Biochemist: A tyrosine sits among leucines and acidic residues on a helix of our target, the CRISPR-associated endoribonuclease Cas2 from an unclassified Cenarchaeum. The binder is a nanobody, numbered sequentially rather than by an antibody scheme.

The target is: MRNRYIVCYDVADPKRLHKTYKKMNGYGDPVQYSVFQCELSDMELLYMQDDLNGILNLQEDRVLIVNTGPSGNDISKHISTIGAPLKSRGDSAIII

The starting nanobody is: QVQLVESGGGLVQAGGSLKVSCAASGRTDEIKAMAWFRQAPGKEREFVSGIVGGFPTVYADSVKGRFTISRDNTKNTVSLQMDSLKPEDTAVYYCAARVKGSSGGDDESSFDYWGQGTQVTVSS

Computed backbone of the complex, before any changes:
Amino acid sequence: MRNRYIVCYDVADPKRLHKTYKKMNGYGDPVQYSVFQCELSDMELLYMQDDLNGILNLQEDRVLIVNTGPSGNDISKHISTIGAPLKSRGDSAIII
Amino acid sequence: QVQLVESGGGLVQAGGSLKVSCAASGRTDEIKAMAWFRQAPGKEREFVSGIVGGFPTVYADSVKGRFTISRDNTKNTVSLQMDSLKPEDTAVYYCAARVKGSSGGDDESSFDYWGQGTQVTVSS
């Protein structure tokens, strides 16, 4: 079973920030800078956390992971946007 | 050179509780993540729960709210407290570890070390 997650990170160091961005493209699609939408199984979530643990400084950086439920759920009704839309890859549900 | 030994399996009635433990020995300083898997007869092995330092524990949906994974770093032990057990939880439970130091390879690797498993049987 796969769930859809919104992953937000705040990374203090520019080099770690770049590595984090690059890594997150392997797990999901950017929604906006430092915010990704990911469809993950439980094992993939554990792998993502392990990869981030290897990059982040947990004393200075933070990551928010929001579980929005099974990937088949329509979460668009819970999402509002203001301003210019961000383009994302079109192989999954586009939230914005 | 990591060895994993599970213990604490047994027979329990539905609705009961059981705690399985996994003791790690050898180069335990290399362990990045630990997890529990299970395999019922005739089924594929499935992920149950996992733990990575500094991050929230992960649970399969089928066990969420009933199982609790914990780690005692001073004893190099990972435990799985299983509450509200059901007959479908009957399986061999395996401990697995993922280690760091896989340089030059894939940044994401499968679990590198596995225990021999401990049988958990839940009778109705």

Structural biologist: All the structures and binding outcomes here are computed predictions, not measurements. Each mutant is compared with the template, the best design so far. The starting nanobody has no reliable placement on the target.

Biochemist: What's the binding outcome of G50Q, in the binder's CDR2?

Structural biologist: A predicted reduction. Neither version settles into a clear pose, so contacts can't explain it. Glycine stays.

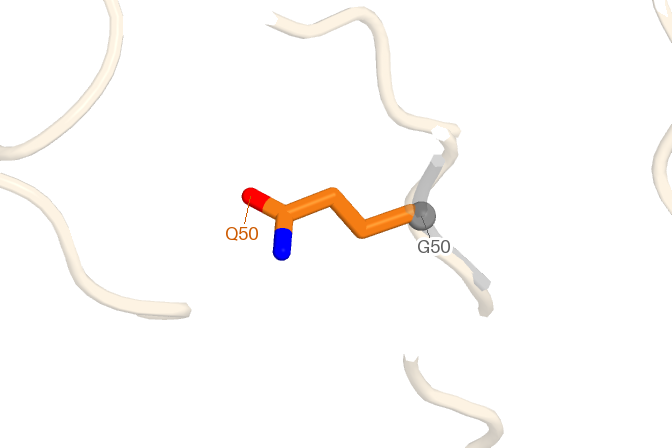
G50Q, with the old binder laid onto the new pose, the old residue gray and the new orange; target residues, otherwise blue, are too distant to appear. In every panel, a dashed line is a polar contact in that particular model; the text goes by what most predictions agree on, which may be fewer bonds.

Biochemist: Is it true that F111L, in CDR3, would leave binding unaffected?

Structural biologist: No, predicted binding rises sharply. The nanobody now takes a definite pose, with L111 just brushing the target's M43 and Y47. With so little direct contact, I infer that the smaller side chain helps by letting the surrounding surface fit. F111L enters the template.

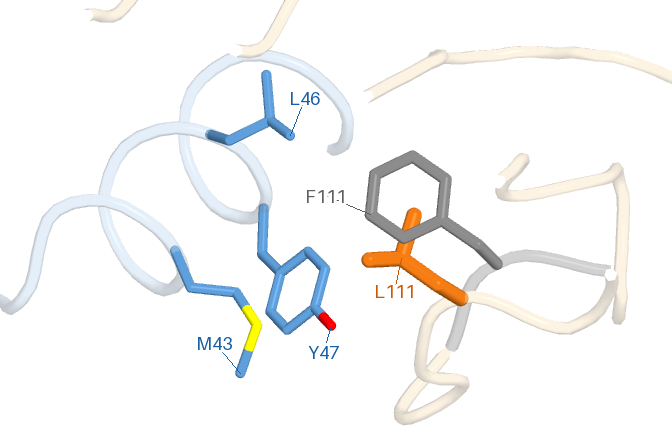
F111L beside target residues M43, L46 and Y47.

Biochemist: Imagine the template with only V58I, in CDR2. How would its affinity compare?

Structural biologist: The modelled affinity is comparable. Valine already rests against the target's D42, L45 and L46. Isoleucine also reaches Q49, to no clear benefit, so valine stays.

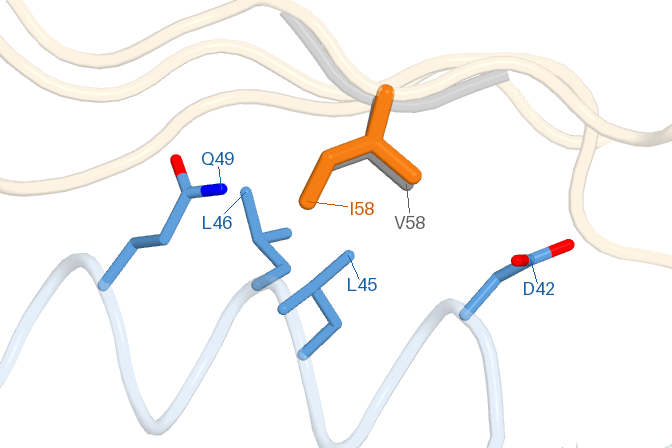
V58I with target residues D42, L45, L46 and Q49.

Biochemist: Is S110G, in CDR3, predicted to improve on the template?

Structural biologist: Yes, it's an improvement, and it is carried forward. Both residues only graze target Y47. Elsewhere, binder F55 leaves target Q49, L52 and N53, and binder D106 approaches the similarly charged target E44. Those changes don't explain a gain; perhaps glycine lets the loop bend more comfortably.

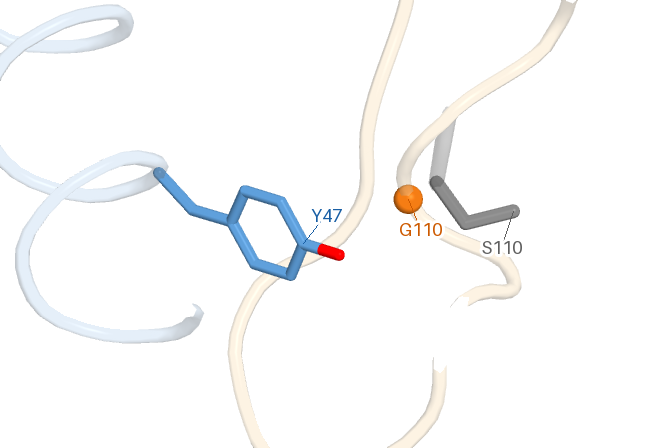
S110G next to target Y47.

Biochemist: On this new template, does V58I weaken binding?

Structural biologist: No, predicted binding looks unaffected. Isoleucine again adds target Q49 to valine's contacts with D42, L45 and L46, and binder F55 returns to target Q49, L52 and N53. More contact need not mean a better design, and the template keeps valine.

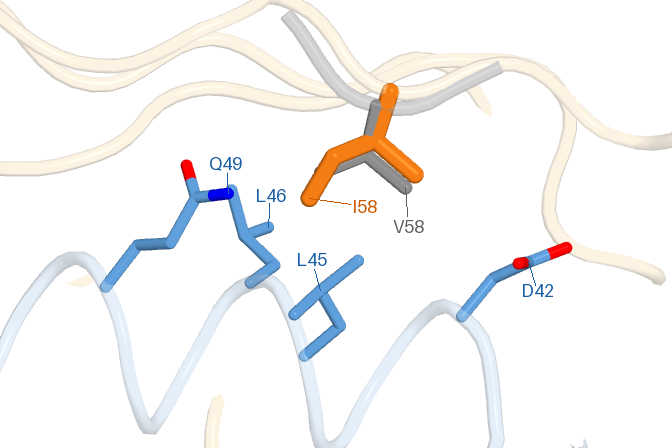
V58I in the S110G background, with target D42, L45, L46 and Q49.

Biochemist: Is the CDR2 mutant F55W a stronger binder?

Structural biologist: Yes, it's predicted to be stronger. Phenylalanine has no lasting contact in the template, whereas tryptophan lies against the target's Q49, L52, N53, L56, L58 and V63 and hydrogen-bonds to N53. Its broad ring and NH group plausibly suit this greasy patch with a polar edge. Binder A33 also gains a backbone hydrogen bond to target D50, and binder L111 settles against target Y47. F55W joins the template.

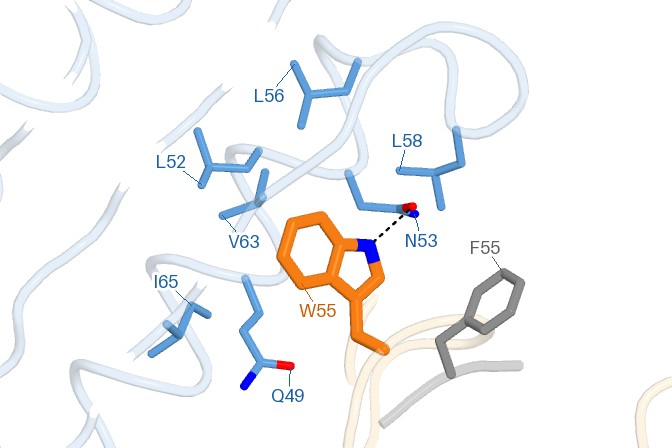
F55W among target residues including Q49, L52, N53, L56, L58 and V63.

Biochemist: What comes of K100R, in CDR3?

Structural biologist: No meaningful shift in predicted binding. Neither positive side chain keeps hold of the target, and lysine remains.

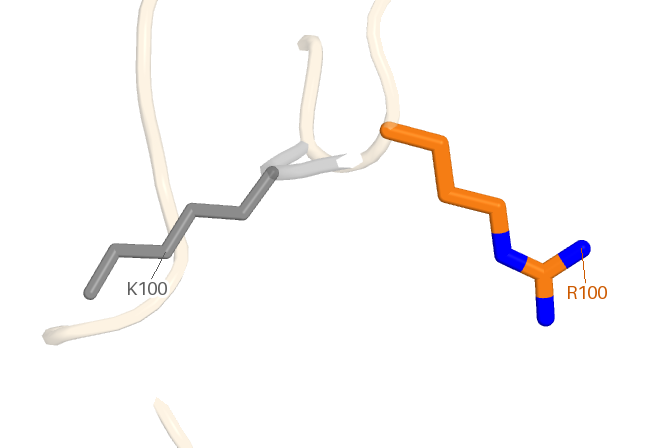
K100R, with no target residue near enough to show.

Biochemist: Would G50W, in CDR2, leave binding unaffected?

Structural biologist: No, computed binding drops steeply. G50 lightly touches target L46, and with tryptophan the nanobody loses its defined pose. Since glutamine also fares worse, there is probably little room for a side chain here. Glycine is retained.

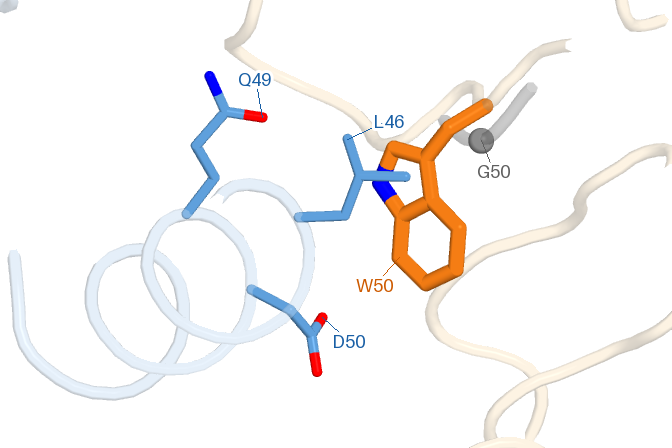
G50W with target L46, Q49 and D50.

Biochemist: Suppose the only difference is S103G, in CDR3. How does affinity compare?

Structural biologist: It's expected to be roughly unchanged. Neither serine nor glycine engages the target consistently, and the template stands.

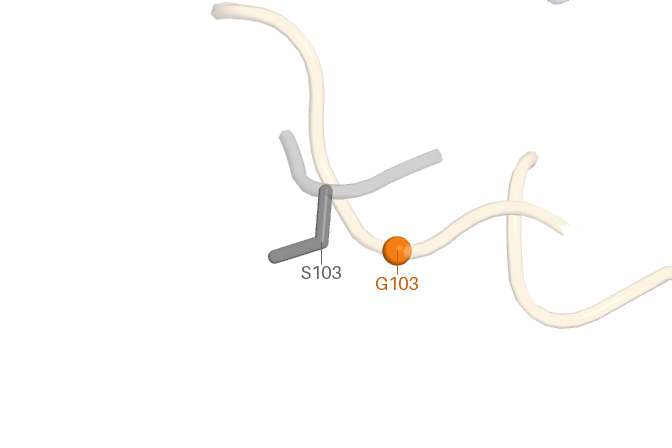
S103G, with no target residue within drawing distance.

Biochemist: Is W55L predicted to be an improvement?

Structural biologist: No, a large step backward. Leucine keeps target Q49 and N53, but loses the hydrogen bond and the contacts with L52, L56, L58 and V63. Binder A33 also comes away from target L46 and D50. Leucine is hydrophobic but apparently too short to cover the patch, so tryptophan stays.

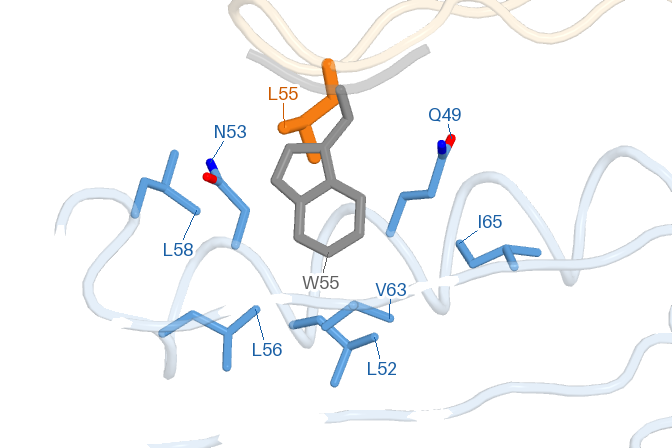
W55L with target residues including Q49, L52, N53, L56, L58 and V63.

Biochemist: Does G104N, in CDR3, weaken binding?

Structural biologist: No, modelled binding holds level. Glycine skims target Y27 and D51, while asparagine sits against Y27. Binder D106 gains a hydrogen bond to target S41, and binder W55 loses target L58. These changes may offset each other, and the mutation isn't kept.

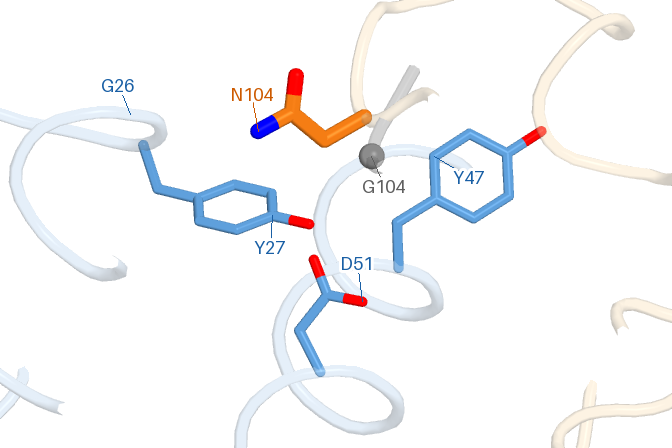
G104N near target G26, Y27, Y47 and D51.

Biochemist: Is the G110F mutant a stronger binder?

Structural biologist: No, it's predicted to be much weaker. Phenylalanine presses on target Y47, which glycine hardly reaches, but binder R98 loses its own contact with that ring. Binder A33 loses target L46 and its hydrogen bond to D50. Bulk here seems to displace more useful interactions, which also fits glycine outdoing serine. G110 remains.

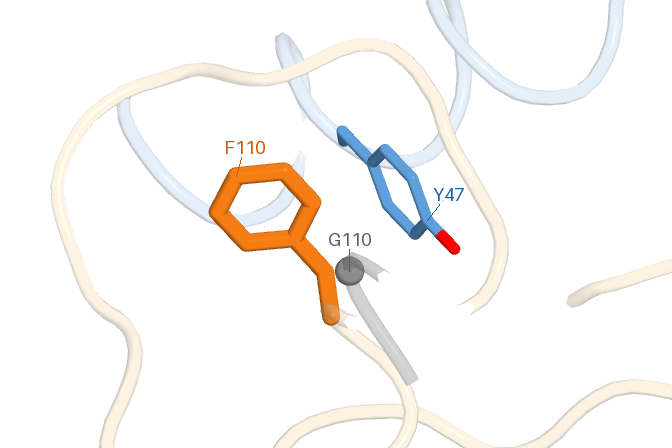
G110F beside target Y47.

Biochemist: What's the outcome of Y59E, in CDR2?

Structural biologist: No real shift is predicted. Either residue makes only glancing contact with target D42. A backbone hydrogen bond appears between binder P56 and target Q49 without evident benefit, and tyrosine stays.

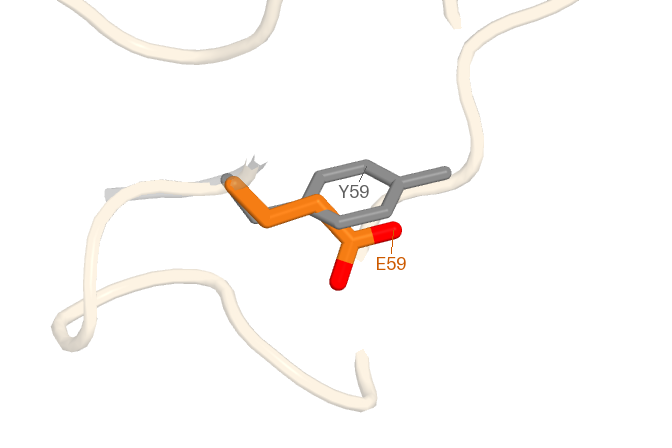
Y59E, with no target residue close enough to be drawn.

Biochemist: Is it true that D107Y, in CDR3, makes no difference?

Structural biologist: No, binding is predicted to drop. D107 makes a backbone hydrogen bond to target Y47. Tyrosine gives that up and leans on target E44, which binder D106 leaves. Separating those negative charges ought to help, so I suspect the lost bond matters more. Aspartate is retained.

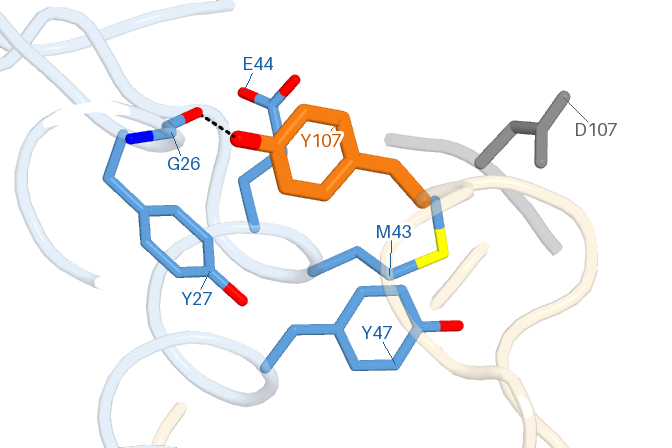
D107Y with target G26, Y27, M43, E44 and Y47.

Biochemist: Picture the template with just R98A, in CDR3. How would its affinity compare?

Structural biologist: The predicted affinity is far lower. Arginine lies along target Y47 and forms salt bridges with D50 and D51, whereas alanine scarcely reaches D50. Binder A33 loses target L46 and D50 too. The long, positive side chain probably anchors this acidic stretch of helix, and it stays.

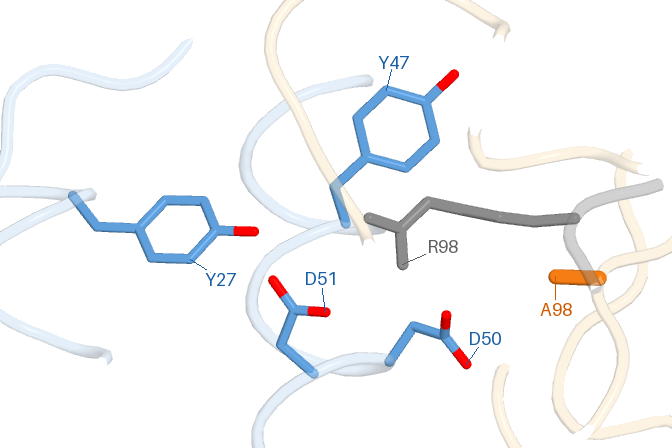
R98A with target Y27, Y47, D50 and D51.

Biochemist: Is G54R, in CDR2, predicted to beat the template?

Structural biologist: No, they're roughly equal. Neither residue makes a persistent target contact. Binder K32 and P56 gain hydrogen bonds to target D50 and Q49 respectively, while binder W55 slips off target L58. The template is unchanged.

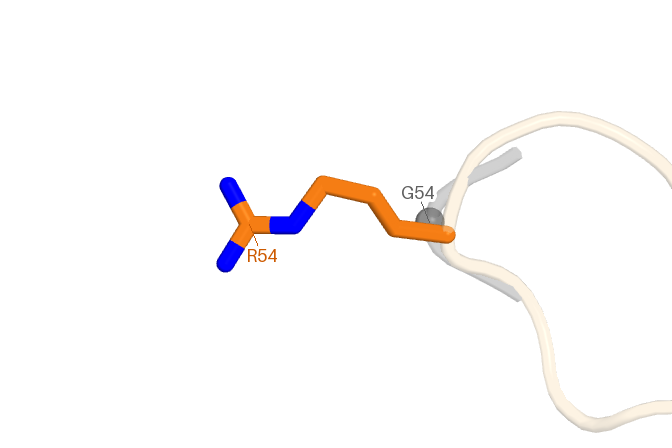
G54R, with no target residue close enough to appear.

Biochemist: Does L111W weaken binding?

Structural biologist: Yes, greatly, in the prediction. Leucine rests on target Y47; tryptophan adds L46 and a hydrogen bond to Y47. Yet binder A33 loses target L46 and D50, including its backbone bond. The large ring may wedge the surfaces out of register, consistent with phenylalanine's poor showing here. Leucine stays.

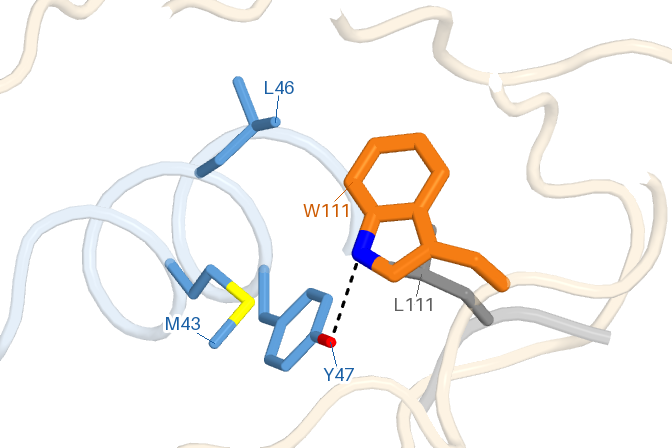
L111W beside target M43, L46 and Y47.

Biochemist: Which design comes out best overall?

Structural biologist: The one carrying F111L, S110G and F55W. It is predicted to bind far better than the start, with a confidently modelled interface.

Its sequence is: QVQLVESGGGLVQAGGSLKVSCAASGRTDEIKAMAWFRQAPGKEREFVSGIVGGWPTVYADSVKGRFTISRDNTKNTVSLQMDSLKPEDTAVYYCAARVKGSSGGDDESGLDYWGQGTQVTVSS

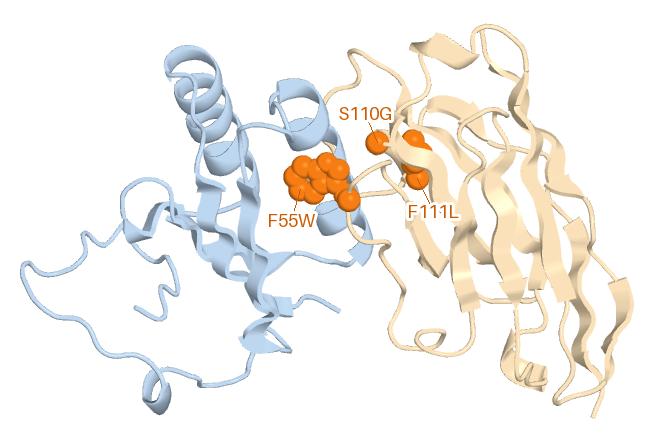
The whole final complex, with the target pale blue, the binder pale orange and the mutations F55W, S110G and F111L as orange spheres.

Biochemist: So what does this target want from a binder?

Structural biologist: The predictions favor a close fit along the target helix from D42 to N53. Binder position 55 wants tryptophan, spanning the hydrophobic patch around target L52 and bonding to N53. Position 98 wants arginine, against target Y47 and paired with D50 and D51. That tyrosine also meets binder L111 and takes a backbone hydrogen bond from binder D107.

Around these, binder F37, F47 and V58 cover the helix's early turns, V52 lies farther along, and K32 forms a salt bridge with target D50, though of those only V58 is varied. The backbone bond from binder A33 to target D50 looks worth protecting, since it disappears in several of the worst mutants.

The predictions also favor glycine at binder positions 50 and 110 and leucine at 111. Avoid aromatic bulk at those positions, even where it adds contacts, and avoid shortening W55 or R98. Expect little from mutations at 54, 100 or 103, which make no steady contact with the target.